The starting design is a 123-residue nanobody (VHH) directed against a UPF0033 domain-containing protein from Brachyspira; the target sequence may represent one domain of that protein. All structures and binding outcomes described here are computed, and none has been tested experimentally.

Target sequence: MPDTIKVDTRGMSCSQASFQAKCAAINNIELNTIIEVLVSGHSSCESVIRGCKKYGYEGTFKHIENEDILVTLTKVK

Starting design: EVQLVESGGRLVRTGGSLRLSCAASGFTSSPPVMGWFRQAPGKEREVVAAILRSGGVFTHASFVKGRFTISRDNAKNTVYLQMNSLKPEDTAVYYCAAVSFVRGRDRELIMYWGQGTQVTVSS

Predicted structure:
């Protein structure tokens, strides 16, 4: 099974959410790693996805309870 | 058990310089990322700069514009922020931060924070 890194940024600013997602992306050199980031809104969702593209990740998202969003980042390069 | 202790914040004049230090203890190994955030009154906490264990600078905010330099000493688990050409807009509480990954069943990113050190830049 692929390794999953979990990052919970709910209640944080967009810059904090993006920073933590990028920390996970940079410190994980293994292929088939999935990064799951919990965010509180679309602004953070967009920032996380955009911020991790340069590290070879593509992002998808889905809505979960309480208006929260689960962002799933997968390494494609 | 994990502790981040900032020091060096004080009142300085516009154009002045200041060096912040943050000593980390309680980590089993050097944190993969260490960095500095700041929070001004009425604003959200924002990243200033971050540095990898390798010494590579990971990120810095556009407002820094080459005025701040981050460095770390892995033997002392200490991160530094050299701040030059200070402006009143840099007035904030500066927080040391460190990133660790919890090993075992779930792999989670954990972010640790210091209690903050006040930097005040007078005109």
């Amino acid at each position: 099974m692929p390794d999953t890194i979990k990052v919970d940024t709910r209640g944080m600013s967009c810059s904090q959410a993006s920073f933590q997602a990028k920390c996970a992306a940079i410190n994980n050199i293994e292929l088939n790693t999935i990064i799951e980031v919990l965010v509180s809104g679309h602004s953070s969702c967009e920032s996380v996805i955009r911020g991790c593209k340069k590290y070879g990740y593509e992002g998808t998202f889905k809505h979960i309870e309480n208006e929260d969003i689960l962002v799933t980042l997968t390494k494609v390069k | 058990e994990v502790q981040l202790v900032e020091s060096g914040g004080r009142l300085v004049r516009t154009g002045g310089s200041l060096r912040l230090s943050c000593a980390a203890s309680g980590f089993t190994s050097s944190p993969p990322v260490m960095g500095w955030f700041r929070q001004a009154p009425g604003k959200e906490r924002e990243v200033v700069a971050a540095i990898l264990r390798s010494g590579g600078v990971f990120t810095h905010a556009s407002f820094v514009k080459g005025r701040f330099t981050i460095s770390r000493d892995n033997a002392k688990n200490t991160v530094y922020l050299q701040m030059n050409s200070l402006k009143p807009e840099d007035t904030a509480v500066y927080y040391c931060a460190a990133v660790s990954f919890v090993r075992g069943r779930d792999r989670e990113l954990i972010m640790y924070w210091g209690q903050g050190t006040q930097v005040t830049v007078s005109s």

Numbering is sequential along each chain and follows no antibody scheme. The nanobody sits against a target helix and a neighbouring strand. Its framework residues F37 and V47, CDR2 residues A50, F58 and T59, and CDR3 residue M111 gather around target F19 on the helix, while V33 and V99 meet target C23 a turn further on. CDR3 also follows the strand: R107 and L109 form backbone hydrogen bonds with target K6, and F101 spans target I5 on the strand and A24 and N27 on the helix. Each variant is made from, and compared with, the best design so far, called the reference.

## Variant 1: F58L

Against the reference, F58L is predicted to bind more weakly. In CDR2, F58 lies across target F19, C23 and I26, whereas leucine reaches only I26. The smaller side chain probably leaves too much of this helix face uncovered, and the starting design remains the reference.

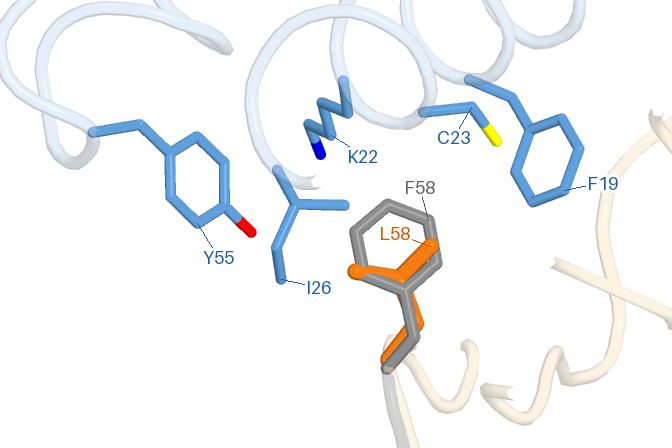
F58L beside target F19, K22, C23 and I26, with the old side chain in gray, the new one in orange and target residues in blue. Only one of the repeated predictions is pictured each time, with dashes for its possible hydrogen bonds; some don't hold up in repeat predictions, and the text doesn't count them.

## Variant 2: F58I

Of the reference and the F58I variant, the better predicted binder is the reference. Isoleucine likewise keeps target I26 and gives up F19 and C23. Hydrophobic character alone appears insufficient here without the reach to span the helix face.

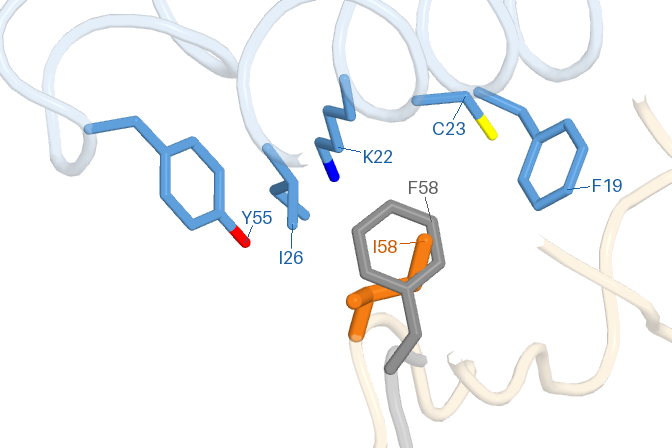
F58I with target F19, K22, C23 and I26.

## Variant 3: V33F/F58M

V33F/F58M is expected to bind more tightly than the reference. In CDR1, V33 touches only target C23, and phenylalanine adds I26 and N27. The flexible, unbranched M58 retains target F19, C23 and I26 and adds K22. Elsewhere, binder L52 loses target I26, and binder L109 loses target C23 and A24. Broader coverage of the helix from positions 33 and 58 may outweigh these losses, although neither substitution is tested alone. Both are carried forward.

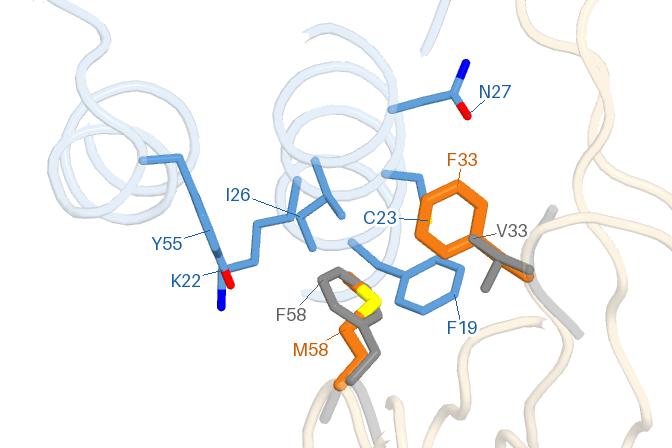
V33F and F58M with target F19, K22, C23, I26 and N27.

## Variant 4: P32N/D106V

The prediction for P32N/D106V places it below the reference. In CDR1, P32 only grazes target N27, and asparagine forms a hydrogen bond to it. In CDR3, valine keeps the packing of D106 against target K6 but cannot keep its salt bridge. Either the exchange of aspartate for a short hydrophobic side chain or the loss of proline's rigidity could be responsible.

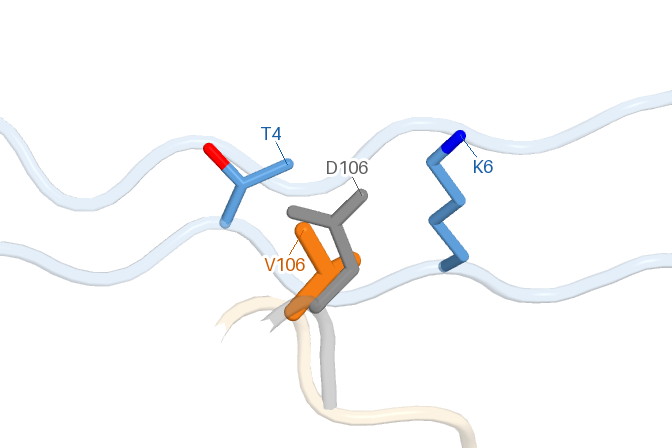
D106V with target T4 and K6.

## Variant 5: F101R

Relative to the reference, predicted binding of F101R is much weaker. Arginine hydrogen-bonds to target N28 but abandons the phenyl ring's packing against target I5, A24 and N27. Binder D106 also loses target K6, and R107 loses a backbone hydrogen bond to target T4, despite some new packing nearby. The site between strand and helix appears to suit a nonpolar ring much better than a charged chain.

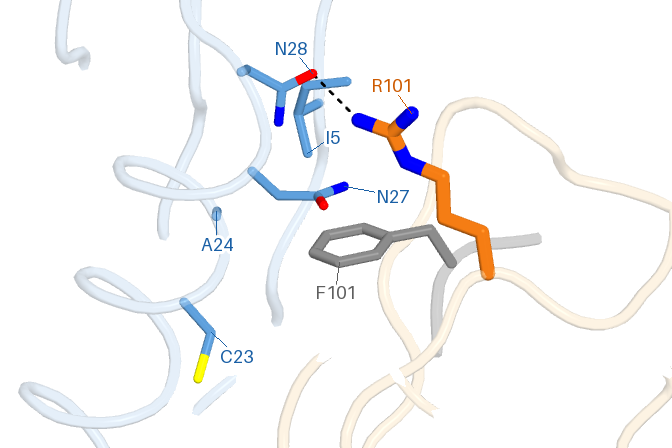
F101R with target I5, A24, N27 and N28.

## Variant 6: D106Y

Between the reference and D106Y, the better modelled binder is the variant. Tyrosine gives up the salt bridge to target K6 while still resting against that residue. A ring may cover the aliphatic part of the lysine more effectively, though the contacts alone do not explain the gain. D106Y joins V33F/F58M in the reference.

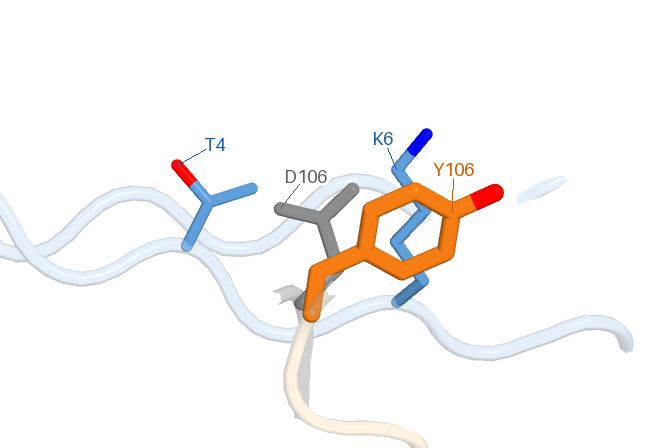
D106Y with target T4 and K6.

## Variant 7: Y106A/L109I

Y106A/L109I is expected to bind far more loosely than the reference. Alanine still touches target K6, and isoleucine still meets target V7 and Q20, but the backbone hydrogen bond from position 109 to target K6 disappears. Binder F101 also loses target I5, and R107 loses its salt bridge to target D3. Branching close to the backbone may shift CDR3 along the strand, and removal of the tyrosine ring may add to the cost.

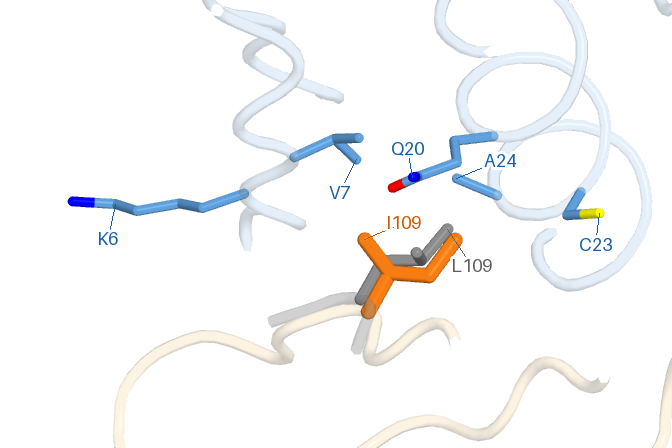
L109I with target K6, V7 and Q20.

## Variant 8: F101H/Y106W

Modelling puts F101H/Y106W far below the reference. Histidine replaces packing against target I5, A24 and N27 with a hydrogen bond to N27. Residue 106 leaves target K6 and makes a backbone hydrogen bond with N27, while binder R107 and L109 both lose their backbone pairing with target K6. This suggests that CDR3 peels away from the strand, though the cause cannot be assigned to one substitution.

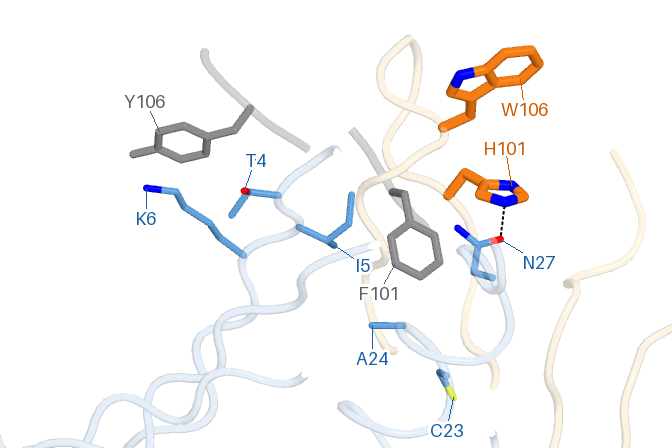
F101H and Y106W with target I5, K6, A24 and N27.

## Variant 9: V99Y/L109I

Compared with the reference, V99Y/L109I is predicted to be much weaker. In the reference, V99 sits against target C23, and L109 engages target K6, V7 and Q20. The variant cannot be placed reliably on the target, so its contacts are unknown. Tyrosine may be too large for the space at position 99, but L109I could also contribute.

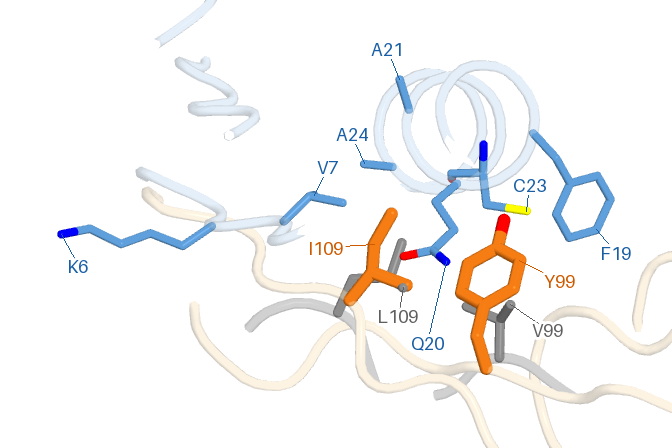
V99Y and L109I, laid onto the earlier design's pose, with target K6, V7, F19, Q20 and C23.

## Variant 10: F101L/R107N

Of the reference and F101L/R107N, the reference is by far the better predicted binder. Leucine only brushes target I5 and no longer reaches A24 or N27. Asparagine at 107 preserves packing with target I5 and backbone pairing with K6, but loses the salt bridge to target D3 and the hydrogen bond to N28. Both replacements seem too short to maintain the original reach.

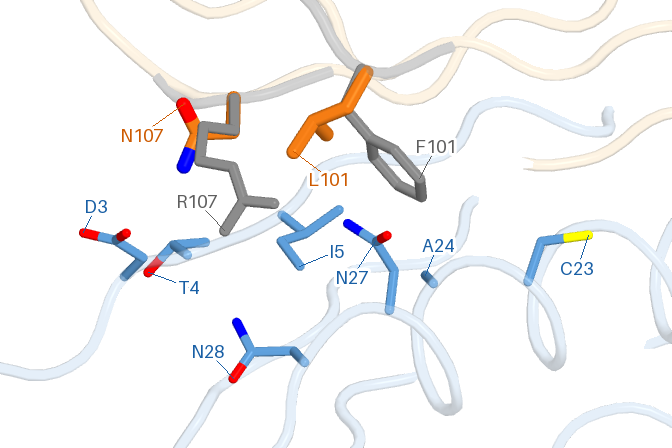
F101L and R107N with target D3, I5, A24, N27 and N28.

## Variant 11: F101Y/Y106R

Binding of F101Y/Y106R is expected to be much looser than that of the reference. Tyrosine packs and hydrogen-bonds with target N27 but loses I5 and A24. Arginine at 106 leaves target K6 and finds no stable partner, and the backbone bonds from binder R107 and L109 to that lysine are lost. A hydroxyl in a largely nonpolar site and a positive charge beside a lysine are both plausible liabilities.

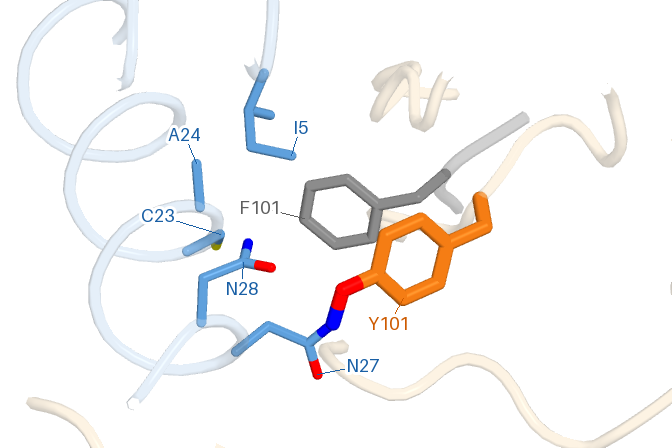
F101Y with target I5, A24 and N27.

## Variant 12: Y106W

The computed ranking places Y106W below the reference. Tryptophan lies against target K6 just as tyrosine does, so the contacts do not account for the difference. The larger ring may simply fit this surface less well.

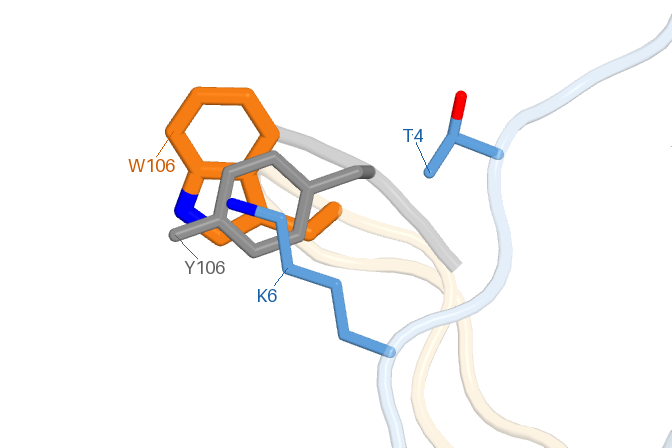
Y106W with target T4 and K6.

## Variant 13: V99W/L109M

Against the reference, V99W/L109M is predicted to bind much more weakly. No dependable binding geometry emerges, leaving nothing to compare with V99 on target C23 or L109 on target K6, V7 and Q20. As with V99Y/L109I, crowding at position 99 is a reasonable inference, but an accompanying change at 109 again prevents a firm conclusion.

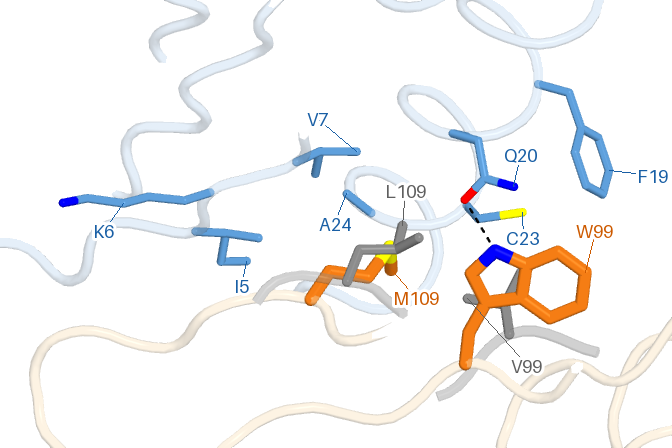
V99W and L109M with target K6, V7, F19, Q20 and C23.

## Variant 14: F33V/M111I

Of the reference and F33V/M111I, neither is clearly the better predicted binder. Valine at 33 keeps target C23 but loses I26 and N27, while isoleucine at 111 preserves methionine's contacts with target F19 and Q20. Binder V47 loses a backbone hydrogen bond to target S15. The substitutions may each be nearly neutral or may offset one another. The reference is retained.

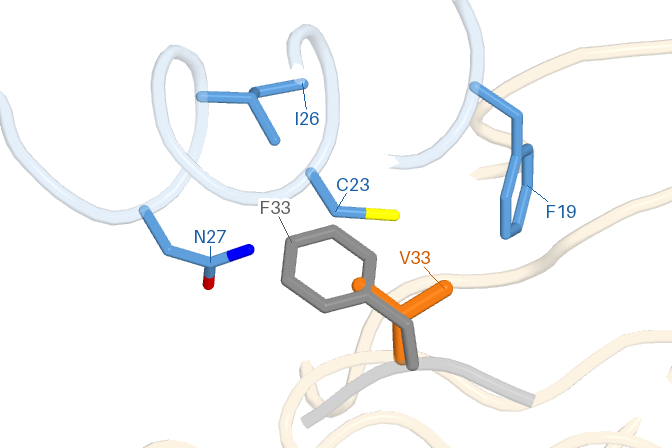
F33V with target C23, I26 and N27.

## Variant 15: P32F/E108I

P32F/E108I is expected to bind far more loosely than the reference. Where proline only grazes target N27, F32 packs against target I26 and N27, and neighbouring binder F33 loses its N27 contact. In CDR3, residue 108 stays in marginal contact with target K6. Competition between adjacent rings or altered CDR1 geometry is possible, but the contacts do not explain so large a decline.

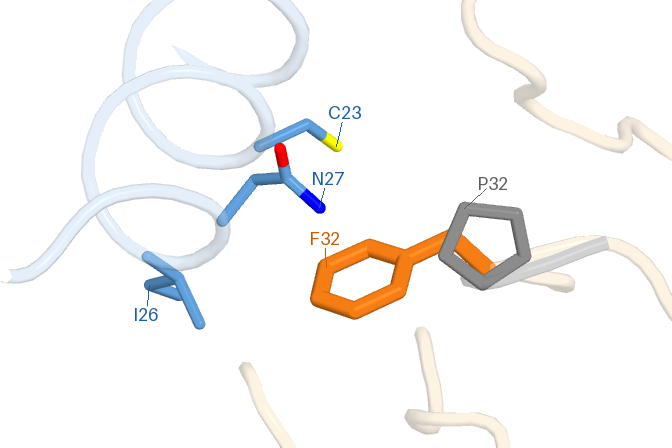
P32F with target C23, I26 and N27.

## Variant 16: F33V/L109W

The prediction for F33V/L109W falls far below the reference. Tryptophan keeps the backbone bond to target K6 and adds one to Q20, but its packing moves from target V7 and Q20 to I5, C23, A24 and N27. Binder F101 loses target I5, A24 and N27, and V33 again retains only target C23. Tryptophan appears to displace F101, so its new contacts come at the expense of existing ones.

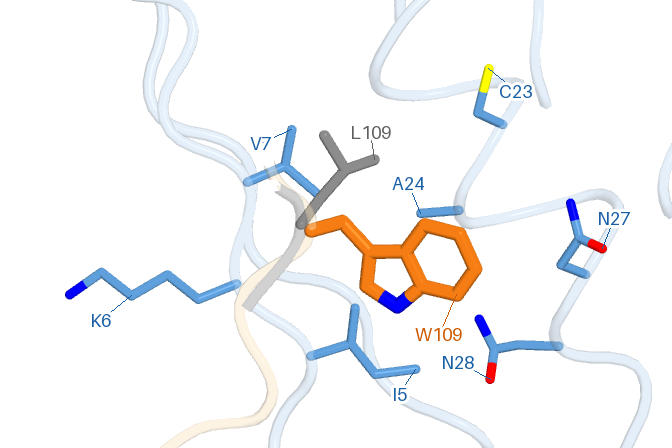
L109W with target I5, K6, V7, C23, A24 and N27.

## Variant 17: M111F

Relative to the reference, modelled binding of M111F is much weaker. Phenylalanine still meets target F19 and Q20, but binder V47 loses target F19, F101 loses target I5, and R107 loses its salt bridge to target D3. The rigid ring probably fits poorly where methionine can adapt, disturbing both framework and CDR3 contacts.

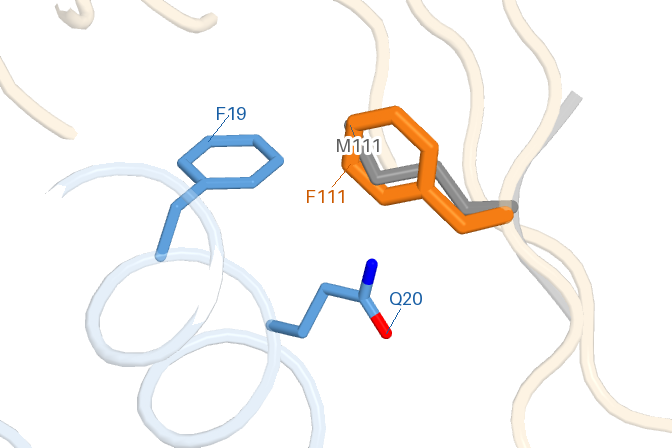
M111F with target F19 and Q20.

## Variant 18: R107K/E108Y

Between the reference and R107K/E108Y, the better predicted binder is the variant. Lysine gives up the salt bridge to target D3, keeps the contacts with target I5, K6 and N28, and adds a backbone hydrogen bond to target T4. Tyrosine at 108 lies against target K6, which glutamate scarcely reaches. Together they appear to extend the hold on the strand, and both are carried forward.

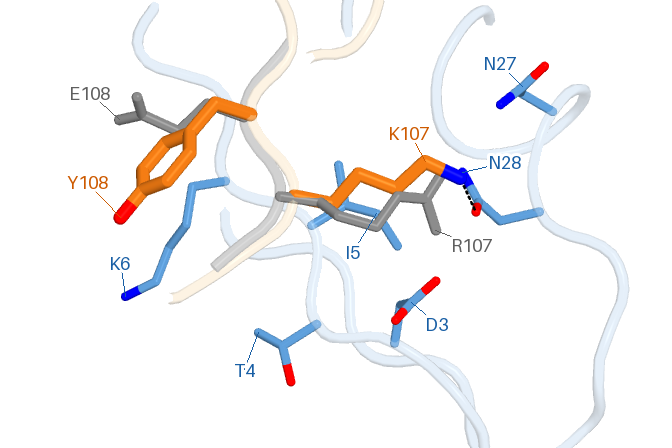
R107K and E108Y with target D3, T4, I5, K6 and N28.

## Final design and target preferences

The best design overall is V33F/F58M/D106Y/R107K/E108Y. It is predicted to bind far better than the starting design, and its interface is modelled with confidence.

Final design: EVQLVESGGRLVRTGGSLRLSCAASGFTSSPPFMGWFRQAPGKEREVVAAILRSGGVMTHASFVKGRFTISRDNAKNTVYLQMNSLKPEDTAVYYCAAVSFVRGRYKYLIMYWGQGTQVTVSS

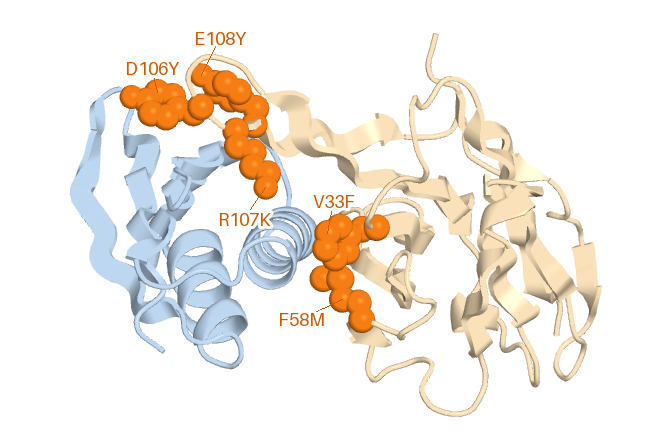
The final complex, with the target in pale blue, the binder in pale orange and side chains that differ from the start as orange spheres.

On the helix, the predictions favor broad hydrophobic coverage of target F19, C23 and I26. Binder F37, V47 and A50 surround target F19, and position 58 does best with the reach of methionine or phenylalanine. F33 extends this surface, although valine is tolerated there alongside I111. The favored designs keep a small valine at 99 and methionine or isoleucine at 111.

On the strand, the predictions favor backbone pairing of binder K107 with target T4 and K6, and of L109 with target K6. Tyrosines at 106 and 108 pack against that same lysine, and binder R103 supplies a salt bridge to target D3 in the final design. Binder F101 links strand to helix, and every variant that replaces it is predicted to be much weaker.

The predictions disfavor short branched side chains at 58, arginine at 101, tryptophan in place of Y106, and phenylalanine at 111. On the evidence of paired substitutions only, they also argue against large rings at 99 and against replacing P32 or L109. Overall, they favor added packing that leaves F101 seated and the CDR3 backbone paired with the target strand.